The starting design was an antibody Fv modelled against an Acinetobacter (S)-ureidoglycine aminohydrolase cupin domain-containing protein.

Starting design: VH: EVQLVESGGGLVQPGGSLRLSCAASGFDFSSKYYHWVRQAPGKGLEWVGWIAPLFHQTDYADSVKGRFTISADTSKNTAYLQMNSLRAEDTAVYYCARMAQEDDYWGQGTLVTVSS VL: DIQMTQSPSSLSASVGDRVTITCRASQDVARILAWYQQKPGKAPKLLIYSASSLQSGVPSRFSGSGSGTDFTLTISSLQPEDFATYYCQQEYDIPYTFGQGTKVEIK

Target: MALTAIEKITELTSLDAWGYITNISGKLVDQTEDIEIFGKMTFGAPNDPISAGYFATKKGKYQLVYSFSEQAILLAGEITITDEVTGHCTTYKPGDFWVVEKGTSTIWQIKSEYFIKHYFAVV

The predicted pose of the binder on its target:
Amino acid sequence: MALTAIEKITELTSLDAWGYITNISGKLVDQTEDIEIFGKMTFGAPNDPISAGYFATKKGKYQLVYSFSEQAILLAGEITITDEVTGHCTTYKPGDFWVVEKGTSTIWQIKSEYFIKHYFAVV
Amino acid sequence: EVQLVESGGGLVQPGGSLRLSCAASGFDFSSKYYHWVRQAPGKGLEWVGWIAPLFHQTDYADSVKGRFTISADTSKNTAYLQMNSLRAEDTAVYYCARMAQEDDYWGQGTLVTVSS
Amino acid sequence: DIQMTQSPSSLSASVGDRVTITCRASQDVARILAWYQQKPGKAPKLLIYSASSLQSGVPSRFSGSGSGTDFTLTISSLQPEDFATYYCQQEYDIPYTFGQGTKVEIK
Repeated sequence: MALTAIEKITELTSLDAWGYITNISGKLVDQTEDIEIFGKMTFGAPNDPISAGYFATKKGKYQLVYSFSEQAILLAGEITITDEVTGHCTTYKPGDFWVVEKGTSTIWQIKSEYFIKHYFAVV
Repeated sequence: EVQLVESGGGLVQPGGSLRLSCAASGFDFSSKYYHWVRQAPGKGLEWVGWIAPLFHQTDYADSVKGRFTISADTSKNTAYLQMNSLRAEDTAVYYCARMAQEDDYWGQGTLVTVSS
Repeated sequence: DIQMTQSPSSLSASVGDRVTITCRASQDVARILAWYQQKPGKAPKLLIYSASSLQSGVPSRFSGSGSGTDFTLTISSLQPEDFATYYCQQEYDIPYTFGQGTKVEIK
């Protein structure tokens, strides 16, 4: 398959339950309850050298240290991502894009009930 | 019905190897997290390691790193614990489990005895 | 690694007693802490998850509390089937470490 359309998914019910943010080495920030995560791959598998997919979490605040580089588009929800080293903090809305480099430590705050992104990742 | 069944335990000499199996049924195998927990005779529980088949990821307790390898075969709905360079202190009942949050599924355990 | 320390290591109690077991984490584990019960020759059985949530099928005399580093399991009125060993386990960060256990014995 050489070309695959990426569907604009905006509902969690279209995604598979993938457990919780702490299962993928996320750390909770300013909260004590874990945060459900969801996903579905559009190319490859998670942690392949090259992969792409949908990723979503419910509302919450967490830290992720990236073990891969990622370009992503926000499909649903409203989020804030802070680069912990530079202090840059940006709020994203549906249709916004970002790039995060491997090794970046980030703080995510999901303002909405959930968010959904589509991402392309290189390990 | 969710079931986990361990097998492969037995008597082995120090320095030897064993492979334990954890056969899973009653659920979607590849989307779950599988843990190995051991208990030496008369001692407490010790987390050994885990595999997340969906994420191609494993992690291990320091006590077994470099000697034990966890793998999975999704076509057989089975997780494995390969134990190499076994030592007397590895003698234990080994459980496989789905755990964390409300998950509470354990196998019956399989005994590994490491003795001269 | 996050170290989990239970107290006491063992206790003797009578049927009807209120029993309290504590668990301290070396680092903040939020509320991502489980309590297990184990009887001889059996696999552990989950009692409490997420610090205070009662697992389905577990009697209401069991309760858990705490967050961060200090956690408590309470049995409000000990029953004959509650004589067992109890373990806390943090599930916040790999490795998912257990406490050393608390043996509850008949007085």

All structures and binding outcomes here were computed, not measured. Numbering runs sequentially along each chain.

VH Y33, L54 and F55 gathered around target W18, while VH Q101 reached target Y20 and D34. VL lay along the target's stretch from T22 to D34, where VL D93 formed a salt bridge with target K27. Each variant was made from, and compared with, the best design so far, called the parent.

## Variant 1

Here is what S to T at VH position 31 and R to K at VL position 31 did: they raised predicted affinity, and both were kept. VL K31 retained arginine's contacts with target T32 and added a salt bridge to E33. VH T31 only grazed target A17, and VH E102 gained a hydrogen bond to target Y20. The new charge pair may have helped, but neither change was tested alone.

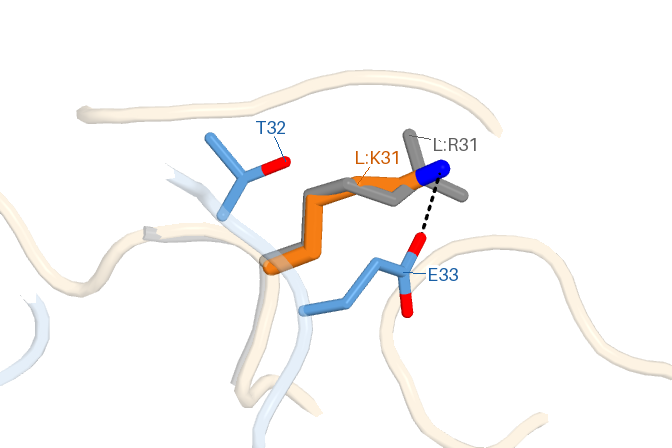
R to K at VL position 31 beside target T32 and E33, with the old side chain gray, the new one orange and target residues blue. Here and below, any dashes link polar atoms that lie close in one sampled model; a bond that most other predictions lack is treated as absent in the text.

## Variant 2

The computed binding call for I to V at VL position 32 was a loss, so the parent stayed. Isoleucine had rested against target L28 and D34. Valine, one carbon shorter, reached only D34, suggesting that the hydrophobic contact with L28 mattered.

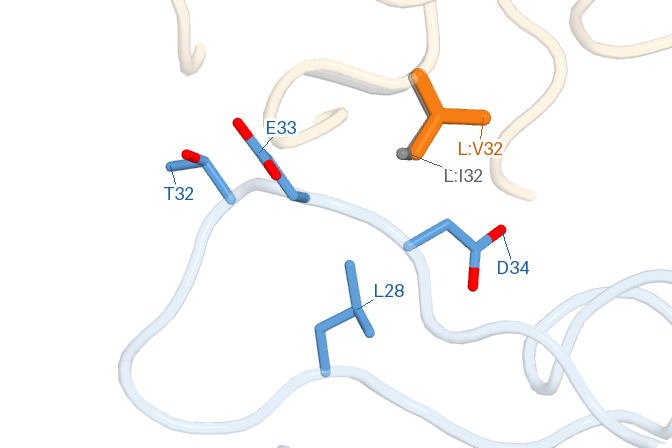
I to V at VL position 32, with target L28, T32, E33 and D34.

## Variant 3

As a result of L to N at VH position 54 and D to E at VL position 93, predicted affinity decreased sharply, and both were dropped. VH L54 had covered target W18 and P46, and VL D93 had paired with target K27. The variant could not be placed reliably, so its contacts are unknown, though polar asparagine seems a poor partner for those nonpolar rings.

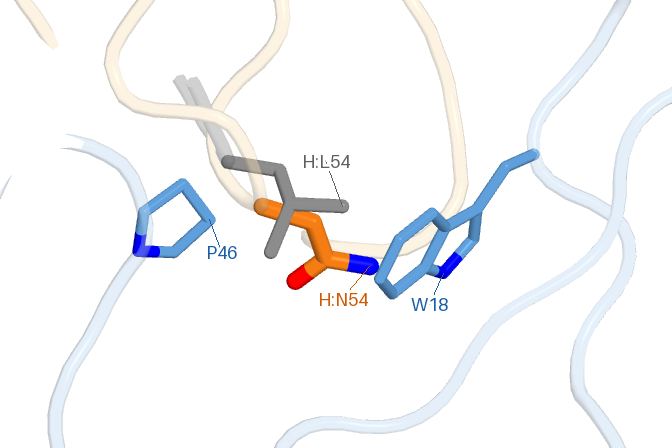
L to N at VH position 54, with target W18 and P46.

## Variant 4

Under Y to H at VL position 92 and Y to R at VL position 96, the modelled interface became weaker, and the parent was retained. Histidine lost tyrosine's packing against target T22, K27 and L28 and its hydrogen bond to the L28 backbone. VL position 96 only brushed target T22 and N23 before and after. The visible loss lay at 92, but the cause was not isolated.

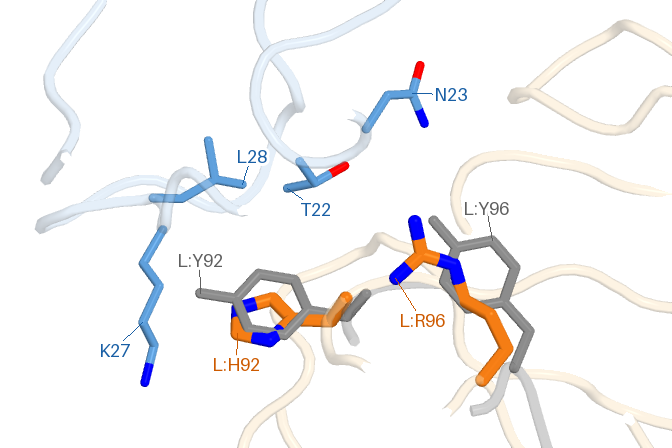
Y to H at VL position 92 and Y to R at VL position 96, with target T22, N23, K27 and L28.

## Variant 5

Owing to I to Y at VL position 94, the predicted complex strengthened, making this the new parent. Isoleucine had made no lasting contact, whereas the longer, hydroxyl-bearing tyrosine hydrogen-bonded to the backbone of target N23, a likely source of the gain. Elsewhere, VH H56 engaged target N47 as VH F55 released it.

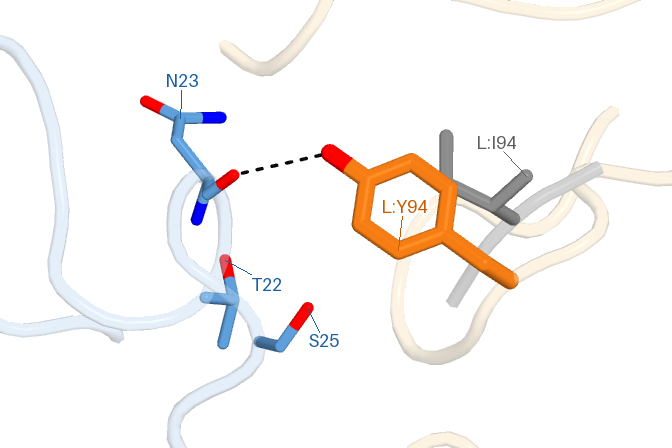
I to Y at VL position 94, with target T22, N23 and S25.

## Variant 6

Changing Q to Y at VH position 101 and E to M at VL position 91 lowered predicted affinity greatly, and neither was kept. Tyrosine preserved glutamine's contacts with target Y20, T22 and D34 but lost the hydrogen bond to N23. VL position 91 still only skimmed target T22. VL I32 and Y92 also lost packing, perhaps because the bulky ring disturbed the fit.

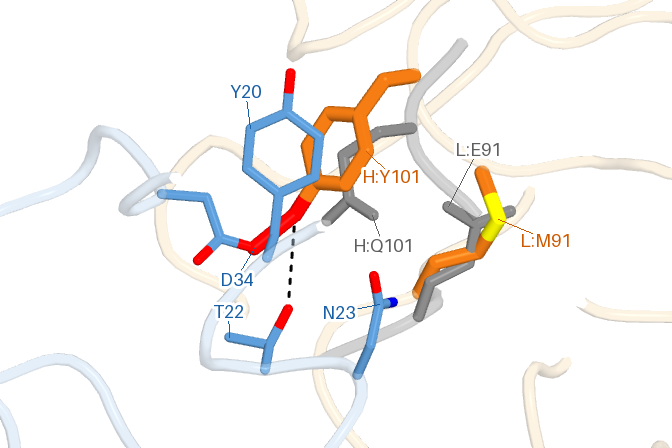
Q to Y at VH position 101 and E to M at VL position 91, with target Y20, T22, N23 and D34.

## Variant 7

The computed call for Q to K at VH position 101 and D to E at VL position 93 was about even, so the parent stayed. Lysine formed a salt bridge with target D34, and glutamate preserved the one with target K27. However, target N23 lost its hydrogen bonds to VH position 101 and VL Y94, possibly offsetting the new charge pair.

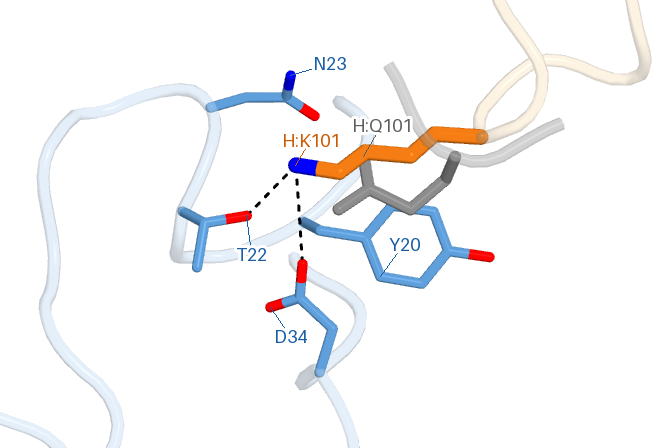
Q to K at VH position 101, with target Y20, T22, N23 and D34.

## Variant 8

As a result of P to L at VH position 53 and Y to R at VL position 96, predicted affinity increased, and both were carried forward. Leucine lay against target N47, replacing proline's backbone hydrogen bond. Arginine bonded to the backbone of target T22, which it had not done in variant 4. VH S30, W50 and F55 gained packing too, so the interface may have resettled, with neither change earning sole credit.

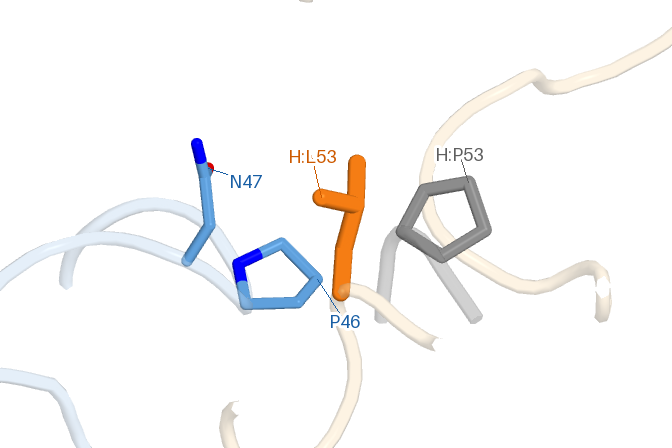
P to L at VH position 53, with target P46 and N47.

## Variant 9

Under A to V at VH position 100, the modelled interface became weaker, and alanine stayed. Valine pressed against target Y20 and N23, where alanine had merely grazed N23. Yet VH Q101 lost its hydrogen bond to target T22, and VH W50 and F55 lost some packing. The branched side chain probably crowded a close fit.

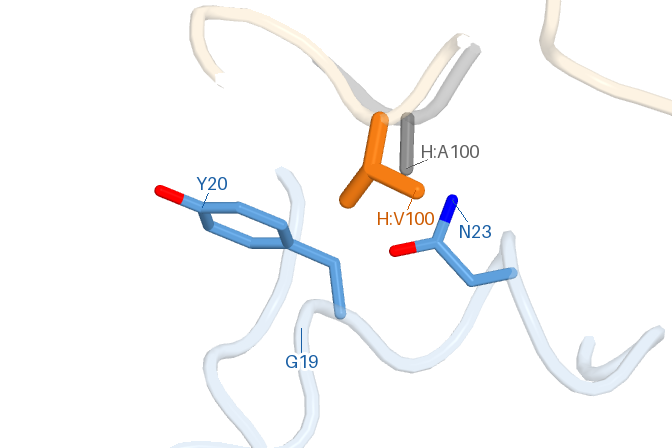
A to V at VH position 100, with target G19, Y20 and N23.

## Variant 10

Owing to L to F at VH position 53 and F to W at VH position 55, the predicted complex weakened markedly, and the pair was discarded. Both positions kept their packing partners and gained backbone hydrogen bonds, to target N47 and P46 respectively. However, VH Y33 and H56 lost their bonds to the backbone of target W18 and D48, suggesting that the extra bulk displaced neighbors.

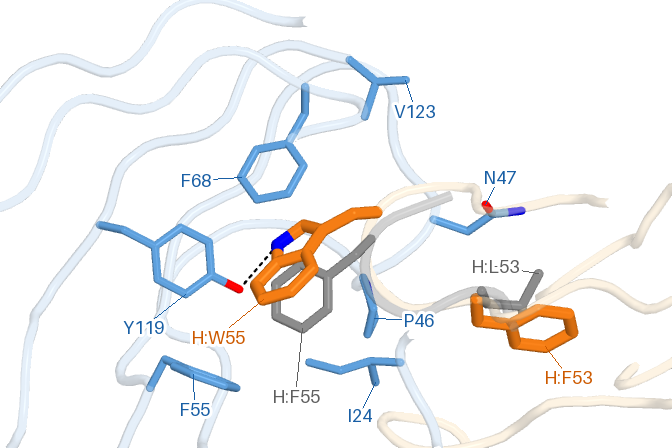
L to F at VH position 53 and F to W at VH position 55, with target I24, P46, N47, F68 and Y119.

## Variant 11

Here is what L to G at VH position 54 and Y to R at VL position 94 did: they lowered predicted affinity steeply, leaving the parent in place. Glycine, lacking a side chain, gave up the packing against target W18 and P46. Arginine still met target S25 but lost the hydrogen bond to the N23 backbone. Either loss could have contributed.

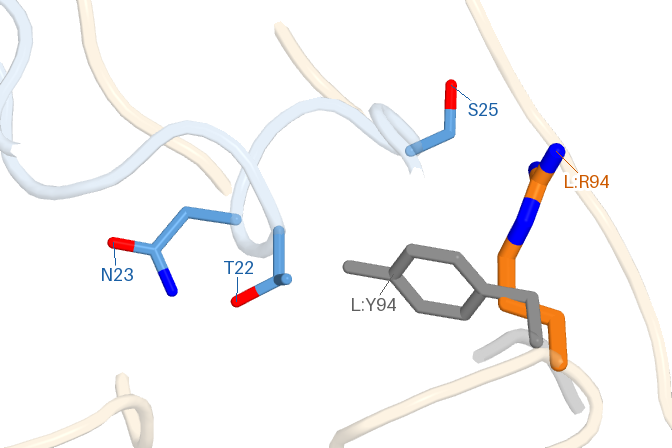
Y to R at VL position 94, with target T22, N23 and S25.

## Variant 12

The computed binding call for L to F at VH position 53 alone was a large loss, so leucine stayed. Phenylalanine again added a backbone bond to target N47, but VH H56 and VL Y94 lost their bonds to the backbone of target D48 and N23. This change sufficed for a large drop without variant 10's tryptophan, probably because the ring was too big.

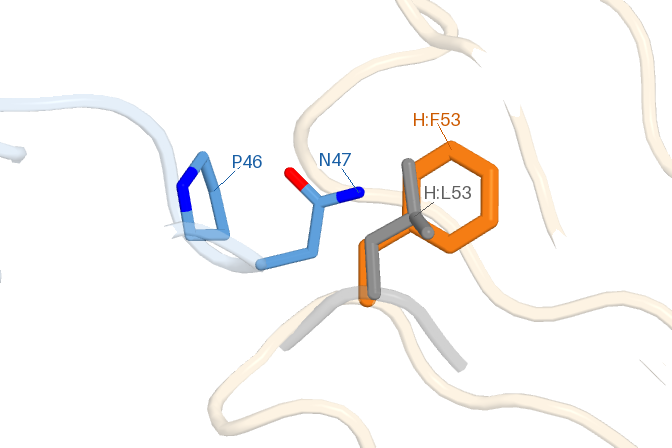
L to F at VH position 53, with target P46 and N47.

## Variant 13

After R to K at VL position 96, predicted affinity roughly held, and the parent kept arginine. Both residues hydrogen-bonded to the backbone of target T22, so either long, positively charged donor appeared to serve.

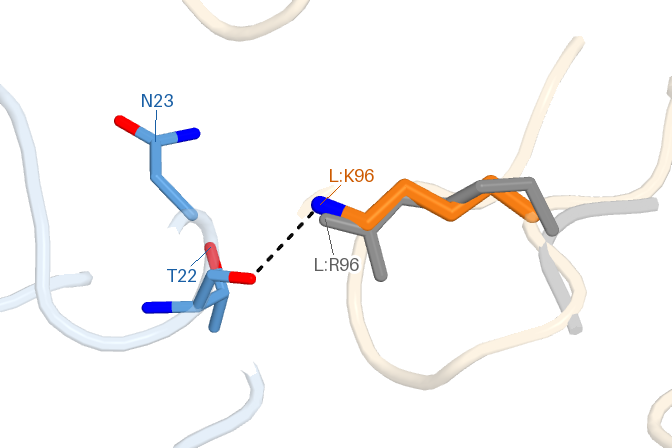
R to K at VL position 96, with target T22 and N23.

## Variant 14

Under L to W at VH position 53 and D to Y at VL position 93, the modelled interface became much weaker, and both were dropped. Tryptophan met target W18 and P46 instead of N47, while VH Y33 lost its bond to target W18, consistent with crowding. The new tyrosine leaned on target K27 but, being uncharged, could not keep the salt bridge.

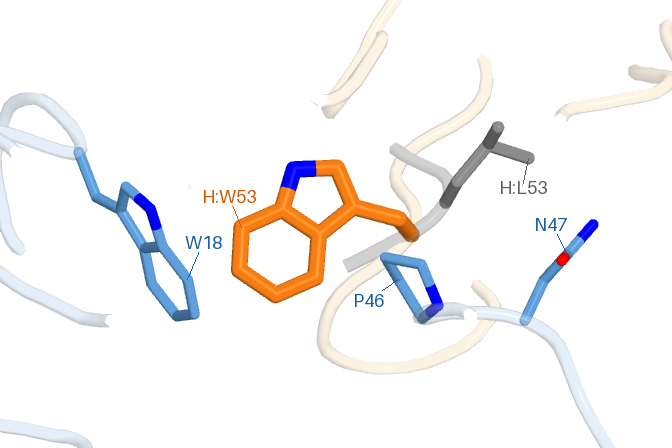
L to W at VH position 53, with target W18, P46 and N47.

## Variant 15

With Y to V at VL position 92, the predicted complex stayed about as strong, and the parent was retained. Valine gave up tyrosine's contacts with target K27 and L28 and scarcely reached T22 and G26. The contacts do not explain why this cost so little.

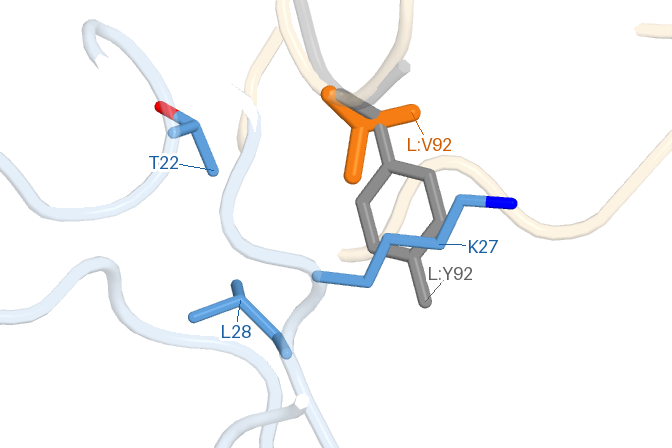
Y to V at VL position 92, with target T22, K27 and L28.

## What the predictions favored

The best design was variant 8, predicted to bind far better than the start. It carried VH T31 and L53 with VL K31, Y94 and R96.

Final design: VH: EVQLVESGGGLVQPGGSLRLSCAASGFDFSTKYYHWVRQAPGKGLEWVGWIALLFHQTDYADSVKGRFTISADTSKNTAYLQMNSLRAEDTAVYYCARMAQEDDYWGQGTLVTVSS VL: DIQMTQSPSSLSASVGDRVTITCRASQDVAKILAWYQQKPGKAPKLLIYSASSLQSGVPSRFSGSGSGTDFTLTISSLQPEDFATYYCQQEYDYPRTFGQGTKVEIK

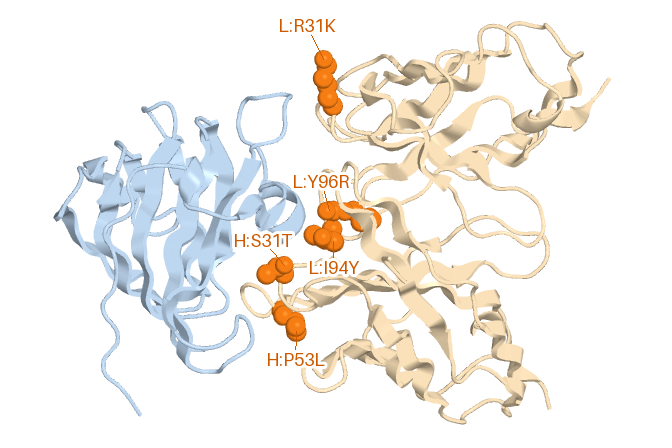
The final complex, with the target pale blue, the binder pale orange and side chains that differ from the start as orange spheres.

In VH, the predictions favored moderately sized hydrophobic residues: L53 against target N47, and L54 against target W18 and P46. Aromatic VH Y33, W50 and F55 surrounded target I24. VH position 100 did better small, while 101 suited a flexible polar residue, Q or K, reaching target T22 and D34.

In VL, they favored complementary charges, with K31 facing target E33 and an acid at 93 facing target K27, plus I32 reaching target L28. Hydrogen bonds to the target backbone came from Y at VL position 94 and R or K at 96. VL position 92 tolerated valine despite tyrosine's contacts.

The predictions argued against aromatic rings at VH position 53, valine at VH position 100 or VL position 32 and, from paired changes only, a polar or absent side chain at VH position 54. Added bulk often made a new local contact while established ones elsewhere were lost.